User: The target is a cupin domain protein from Calidithermus roseus.

Target sequence: MAKQSGVPSPRASGATLTQVMACRLEPGCNEVMTLTYRYLPDLHREAAVQPDGILSRVLHNEGGVRTVIFAFDAGQELTEHTASRPAIVQILSGTGTLKLGADELEARPGTWVYMPAGLVHAIRAESPLILLLTLLPKE

Starting nanobody, numbered sequentially: EVQLVESGGGLVQAGGSLRLSCVASGIKIIDMEMAWYRQPPGNERDWVATIEGSSTKYADSVKGRFTVSRDNAKNTLYLQMNSLEPEDTATYYCWDDVFEIWGQGTLVTVSS

Modelled complex:
């Protein structure tokens, strides 16, 4: 995917950039295609831990992929739930406990998890914790 | 378990008002993208309103009449519905786009 150095799209929150790629370079194509990328230079600037709660921000929701950043205060919990889409969880900072099905596992910076659709999961923050969630297209 | 529970629906005359509530549990929300949808009888669910950070957005059919808001202390999302019309009759659902969680819905009936 080609990188465009142009001005971000006005529909974007954060640092969204729109790249236009016309398909006129291919024989038989008469339509202009638009290729859009999203660039966030520092995920830690997208969410800040707040007292006594959980904050989230949707960072990207296009192309069948949804990315959400979460900021948990220490002791905050997202109790058992499922998602209809497969997901990737990445811990960016802080520590906590992940429940994945029947298993309890450590969450710490660099932790990466793939969760199939329907897997029951939960997270409890033991310190202030920043987590990135990426929901993938249904299979 | 993360859950959303709607309340506040009922029977109201055209021109009237209702306030719907959606209480979240299993998560203590300070700021999160959430939405209201509605399903008129015999039809598909239609988007009504979204709140994301400080931004609110509305379907054209409800602009100027409906207001979405949030109370963090009560962990609750609201939909204030004014100047109700019979076409607003539907089951209203709270939805969290992040978790793809629907509430059970609350029925609003607007009589002419």
């Amino acid at each position: 995917m080609a990188k465009q150095s142009g001005v971000p799209s006005p529909r974007a929150s954060g640092a969204t950039l729109t790249q236009v790629m016309a398909c006129r370079l291919e024989p038989g194509c008469n339509e202009v295609m638009t290729l859009t990328y999203r660039y966030l230079p520092d995920l830690h600037r997208e969410a800040a831990v707040q007292p006594d709660g959980i904050l989230s921000r949707v960072l990207h929701n296009e192309g069948g992929v949804r990315t959400v950043i979460f900021a948990f205060d220490a002791g905050q919990e997202l109790t058992e739930h499922t998602a209809s889409r497969p997901a990737i969880v990445q811990i960016l900072s802080g520590t906590g406990t992940l429940k994945l099905g029947a298993d309890e596992l450590e969450a710490r910076p660099g932790t990466w998890v793939y969760m199939p659709a329907g897997l029951v999961h939960a997270i409890r923050a033991e310190s202030p914790l920043i987590l990135l969630l990426t929901l993938l297209p249904k299979e | 378990e993360v859950q959303l529970v709607e309340s506040g629906g009922g029977l109201v005359q055209a021109g009237g008002s209702l306030r719907l509530s959606c209480v979240a549990s299993g998560i203590k929300i300070i700021d999160m993208e959430m939405a209201w949808y509605r399903q008129p009888p015999g039809n598909e669910r239609d988007w009504v309103a979204t709140i994301e950070g400080s931004s609110t957005k509305y379907a054209d059919s409800v602009k100027g009449r409906f207001t979405v808001s949030r109370d963090n202390a009560k962990n609750t999302l609201y939909l204030q519905m004014n100047s109700l019309e019979p076409e607003d009759t539907a089951t209203y659902y709270c939805w969290d786009d992040v978790f793809e969680i629907w509430g059970q819905g609350t029925l609003v009936t607007v009589s002419s």

All structures and binding outcomes here are computational estimates, and none has been measured.

How does the binder replacement I30F fare?

Advisor: It comes out behind in the prediction. In CDR1, I30 rests against target Q50, G53 and I54 and forms a backbone hydrogen bond with I54. With phenylalanine the binder has no reliable placement, so the ring may be too bulky here.

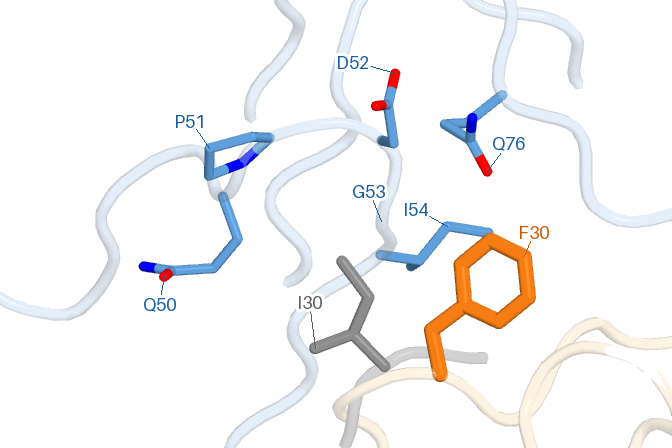
I30F near target Q50, G53 and I54, with the old side chain gray, the new one orange and target residues blue. Each close-up shows one of several predicted models, with close polar atoms joined by dashes; some don't hold up in repeat predictions, and the text doesn't count them.

User: What about K28I/I29M/E52N?

Advisor: This candidate is predicted to be highly beneficial and becomes the best design so far. The binder shifts. In CDR1, I28 trades lysine's contact with target D52 for V7 and extends its backbone pairing from target I54 to S56, while M29, like the isoleucine before it, only grazes the target. In CDR2, E52 merely brushed target V58, whereas N52 hydrogen-bonds to target N61. Binder I30 also gains a backbone bond to target S56. Better strand pairing plausibly helps, but no single replacement can take the credit.

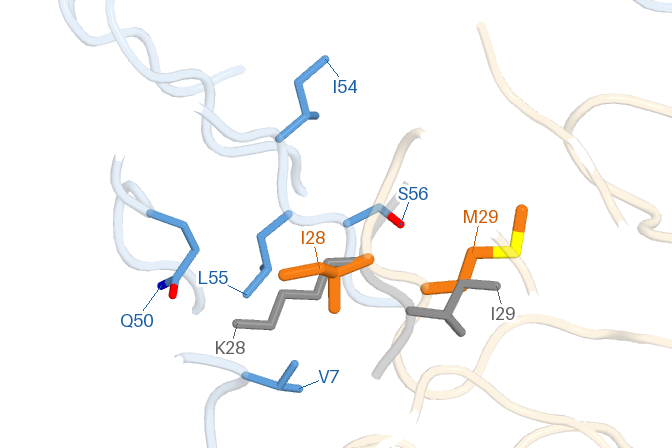
K28I/I29M near target V7, I54 and S56, with the old binder laid onto the new pose.

User: And I27Y/E33D/D97W on top of that?

Advisor: The combination is predicted to be severely damaging, with no dependable pose. Binder I27 lies against target I54, S56 and F70; binder E33 bonds to target N61 and R66; and binder D97, in CDR3, forms salt bridges with target R66 and R85. Added bulk, a shorter acid or lost charge could each contribute.

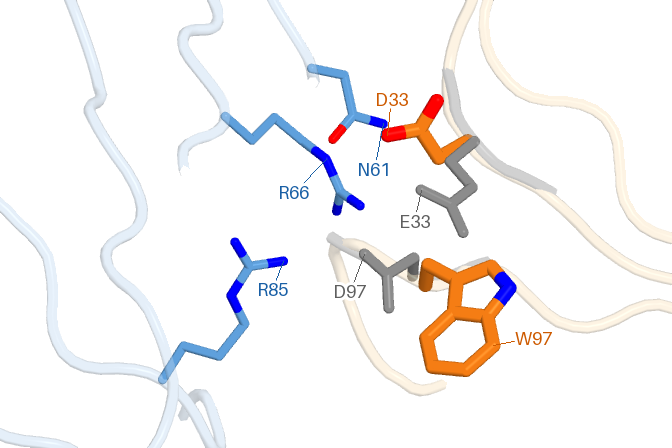
D97W and E33D near target N61, R66 and R85, laid onto the earlier pose.

User: What does E100D do?

Advisor: It is predicted to be deleterious. E100, in CDR3, touches A83 in a target loop and hydrogen-bonds to neighboring S84. Aspartate keeps the charge but holds no lasting contact, suggesting that glutamate's extra reach matters.

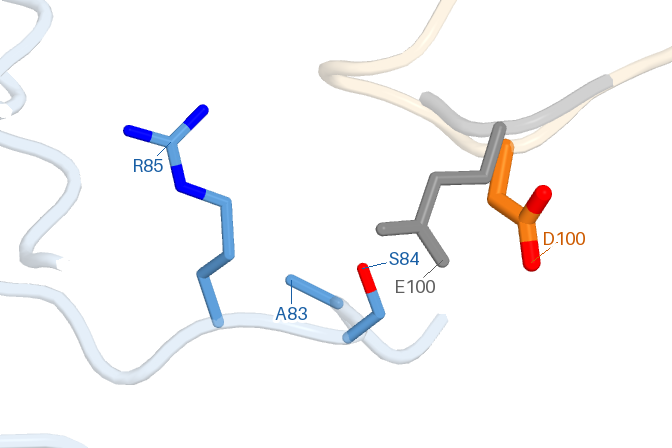
E100D near target A83, S84 and R85.

User: How about M29R/I30E/D97F?

Advisor: That candidate falls far behind in the prediction and has no credible pose. Binder M29 only skims target S56, but binder I30 now lies against target L55 and R57, its backbone paired with S56 and V58. Putting a charge there could hurt, as could removing binder D97's salt bridges; the effects cannot be separated.

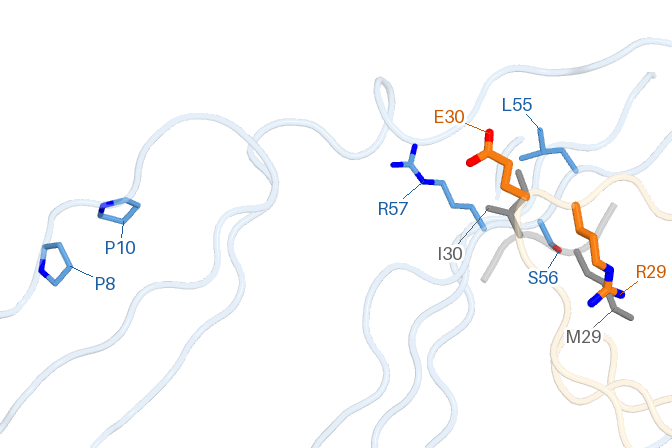
I30E and M29R near target L55, S56 and R57.

User: What happens with I27V?

Advisor: It comes out ahead in the prediction and is carried forward in the best design so far. Isoleucine at this CDR1 position contacts target I54, S56 and F70, while valine keeps only I54. Fewer contacts do not explain a gain, though a smaller branched side chain may sit more easily beside the target strand.

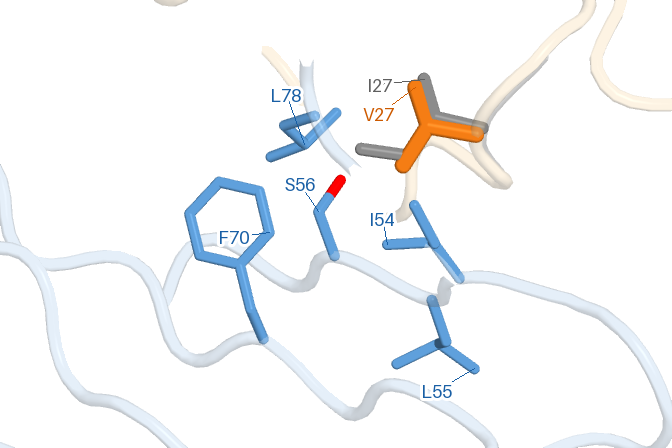
I27V near target I54, S56 and F70.

User: And D97Y by itself?

Advisor: The prediction puts it far behind. Tyrosine still touches target R66 and makes a backbone hydrogen bond to it, but cannot replace aspartate's salt bridge. The binder also shifts, separating its V27 from target I54 and its I28 from target S56. The charge pair may help hold the whole arrangement in place.

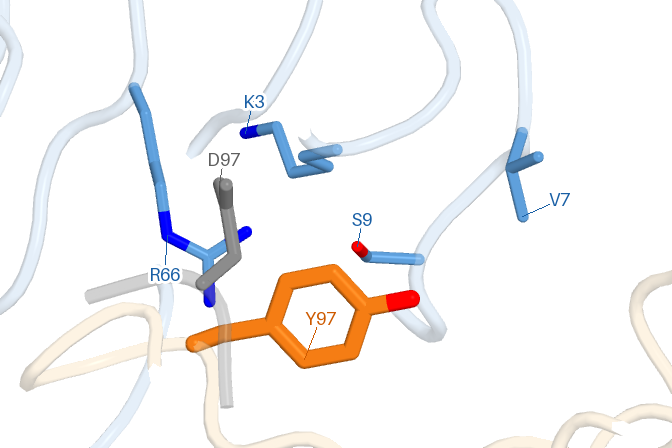
D97Y near target R66, V7 and S9.

User: What is the outcome for F99H?

Advisor: It is predicted to be strongly deleterious. F99, in CDR3, nestles against target F70 and L78, and with histidine no pose can be trusted. A smaller, polar ring probably suits this hydrophobic patch poorly.

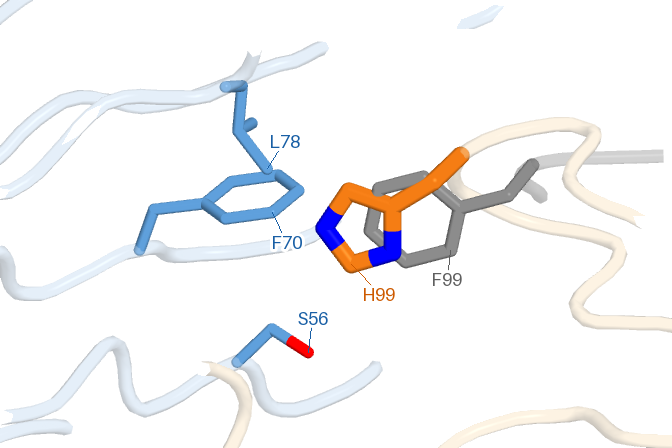
F99H near target S56, F70 and L78.

User: How does I30L compare?

Advisor: It comes out behind in the prediction. Leucine retains the contacts with target L55 and R57 and the backbone pairing, and binder D31 even gains a salt bridge to target R57. The contacts do not account for the loss, although isoleucine's branching near the backbone generally favors a strand conformation.

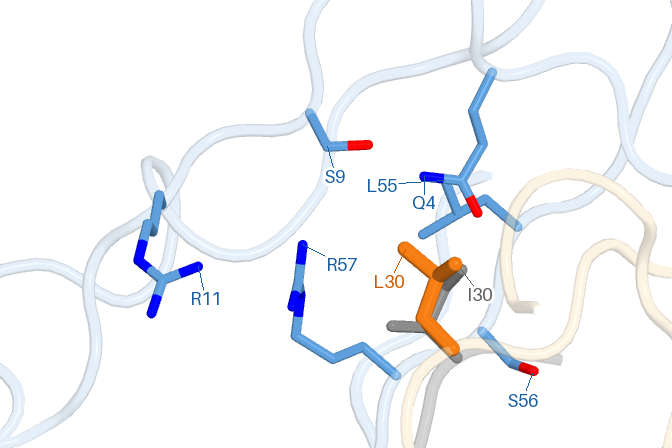
I30L near target L55, S56 and R57.

User: What about G26W?

Advisor: A large setback is predicted. G26, at the start of CDR1, only brushes target I54, yet tryptophan leaves the binder without a convincing pose. The loop may need glycine's small size or backbone flexibility.

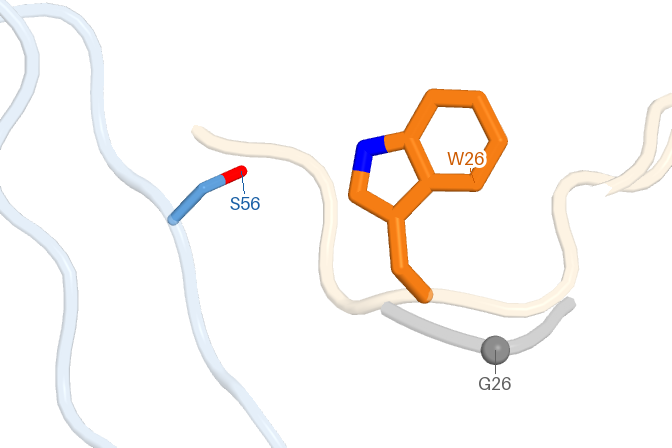
G26W near target S56, laid onto the earlier pose.

User: What does N52Y change?

Advisor: It is predicted to be damaging. Asparagine touches and hydrogen-bonds to target N61. Tyrosine lies against target V58 and N61, but its hydrogen bond goes to the N61 backbone. The extra surface apparently does not make up for losing the compact amide's fit.

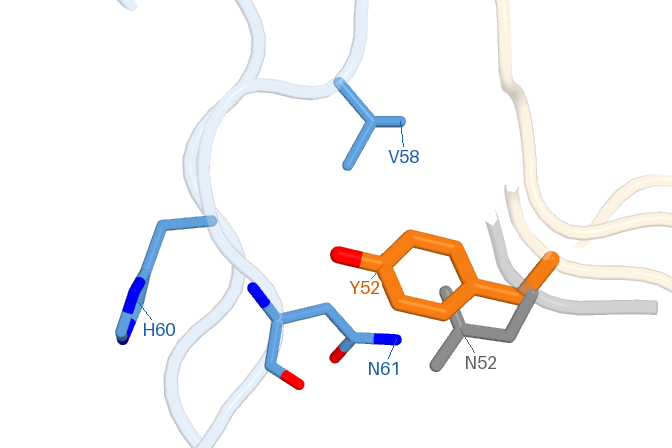
N52Y near target V58, H60 and N61.

User: And E33S?

Advisor: This replacement trails in the prediction. Glutamate, in CDR1, hydrogen-bonds to target N61 and forms a salt bridge with target R66, whereas serine hardly reaches either. Binder N52 loses its bond to target N61 too. Despite new contacts from binder D31 and M32, this polar cluster seems to need the long acid.

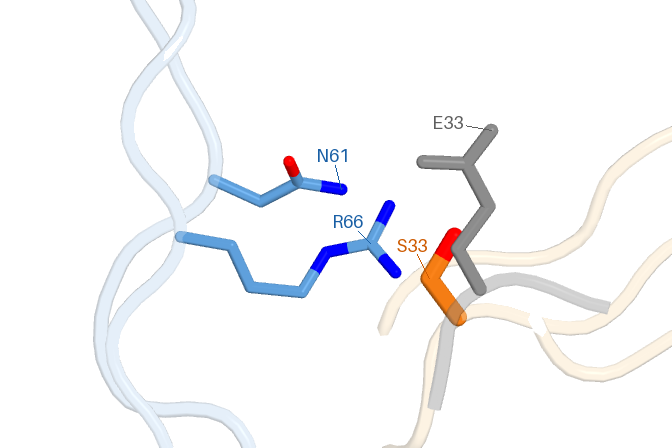
E33S near target N61 and R66.

User: How does V27F do?

Advisor: It is predicted to be very damaging. Valine rests against target I54, while phenylalanine yields no reliable pose. Together with valine's advantage over isoleucine, this suggests that room here is limited.

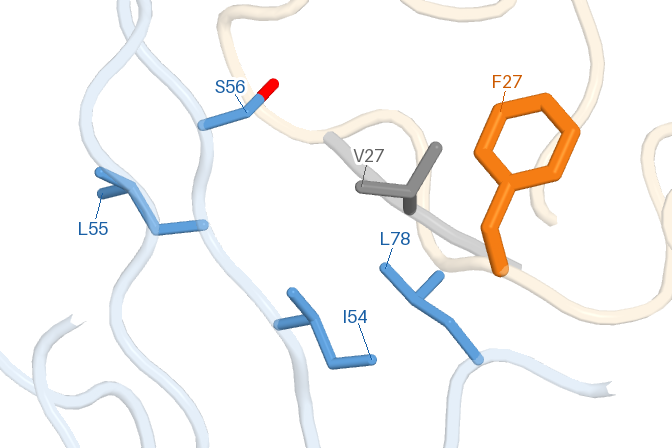
V27F near target I54, L55 and S56.

User: What about V98D?

Advisor: It is predicted to be neutral, and the best design so far keeps valine. V98, in CDR3, makes only glancing contact with target R66, V68, L133 and L135. Aspartate adds a salt bridge to R66, but the cost of placing a charge near hydrophobic residues may cancel that benefit.

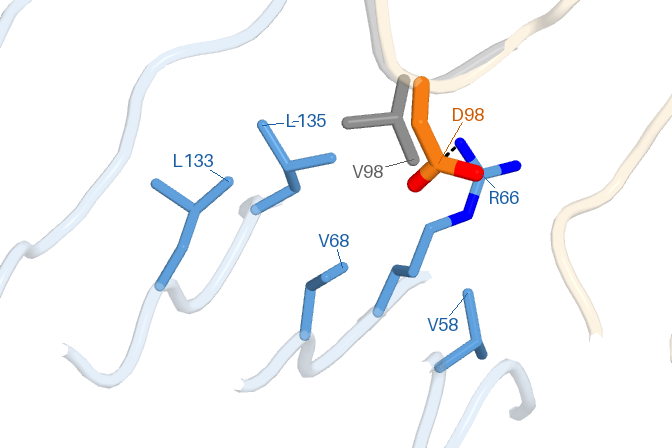
V98D near target R66, V68, L133 and L135.

User: And N52H?

Advisor: That candidate comes out far behind in the prediction. Histidine still touches target N61 but loses asparagine's hydrogen bond. Since tyrosine retains a bond to that residue and suffers less, hydrogen bonding here appears important.

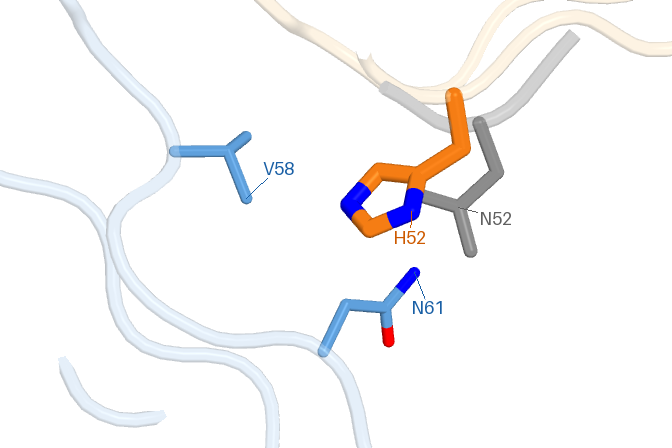
N52H near target V58 and N61.

User: What happens with I30W?

Advisor: It is predicted to be highly deleterious. Tryptophan keeps contact with target L55 and R57 and reaches V7, but the backbone bond to target V58 disappears. Binder N52 also lets go of target N61. The large ring probably pushes the paired strands out of alignment.

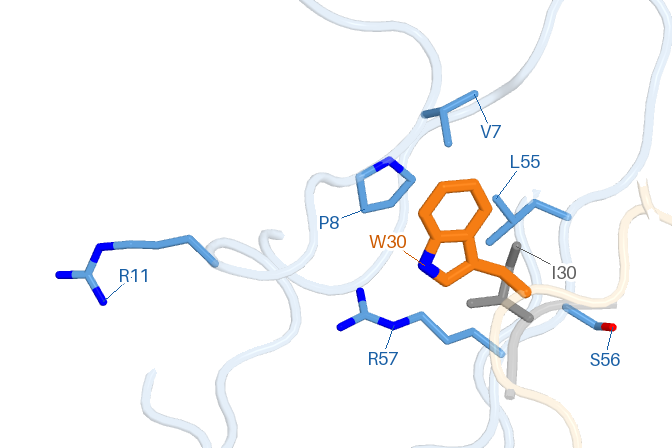
I30W near target V7, L55 and R57.

User: How about M32H?

Advisor: It is predicted to be advantageous and becomes the best design so far. Methionine at this CDR1 position just grazes target S56 and V58. Histidine settles against both and hydrogen-bonds to the side chain and backbone of S56. Binder D97 and V98 also gain contacts with target R66, though binder I28 gives up a hydrogen bond to target S56. A ring able to bond with the serine seems the better match.

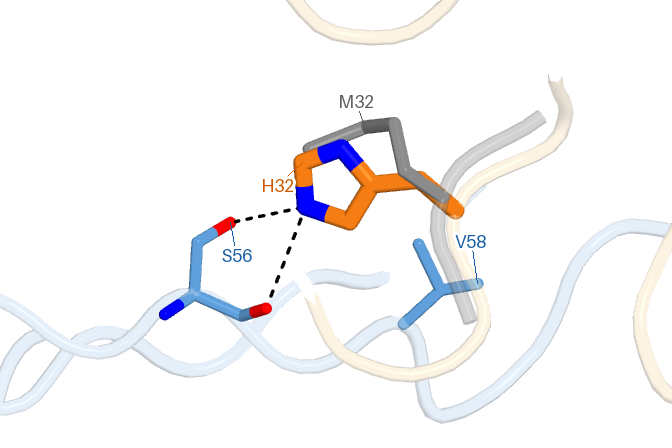
M32H near target S56 and V58.

User: And D31P?

Advisor: The prediction places it far behind, without a trustworthy pose. Binder D31 only lightly touches target S13, R57 and V58, but it sits in the CDR1 stretch that pairs with the target strand. Proline lacks a backbone NH and restricts the chain's shape, which probably disrupts that pairing.

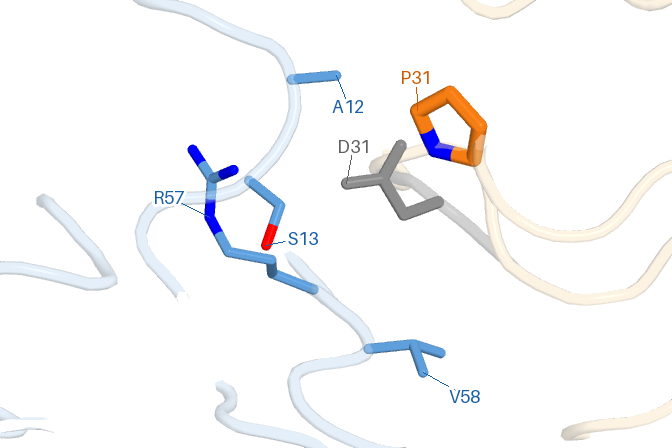
D31P near target S13, R57 and V58, laid onto the earlier pose.

User: Which design is best overall, and what does this target want from a binder?

Advisor: The best carries I27V/K28I/I29M/M32H/E52N. It comes out far ahead of the starting nanobody in the prediction, with a confidently modelled interface.

Final sequence: EVQLVESGGGLVQAGGSLRLSCVASGVIMIDHEMAWYRQPPGNERDWVATINGSSTKYADSVKGRFTVSRDNAKNTLYLQMNSLEPEDTATYYCWDDVFEIWGQGTLVTVSS

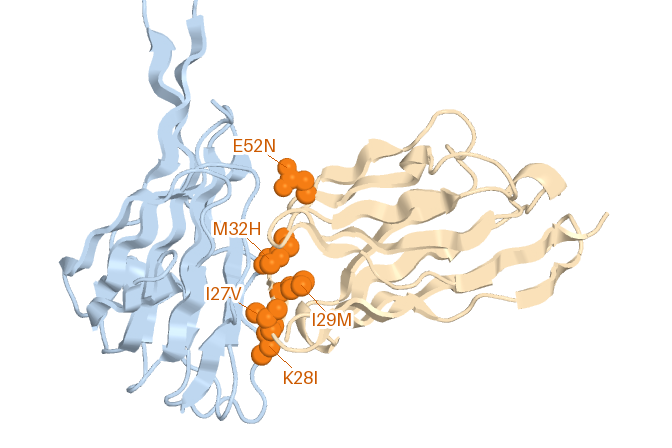
The whole final complex, target pale blue and binder pale orange, with side chains that differ from the start as orange spheres.

The predictions favor a CDR1 that runs alongside the target strand from I54 to V58, paired through the backbones of binder I28 and I30. Along that stretch, they prefer glycine at binder position 26, a small branched valine at 27, isoleucine at 30 and a histidine at 32 that can hydrogen-bond to target S56.

Beyond the strand, they favor matched polar partners: binder E33 and D97 for target R66, binder E33 and N52 for target N61, and the long E100 side chain for target S84. Binder F99 supplies a hydrophobic ring for target F70 and L78, while binder position 98 tolerates valine or aspartate.

In the binder, the predictions argue against bulky aromatics at 26, 27, 30 and 97, leucine at 30, proline at 31, tyrosine or histidine at 52, histidine at 99, and shortening the glutamates at 33 and 100.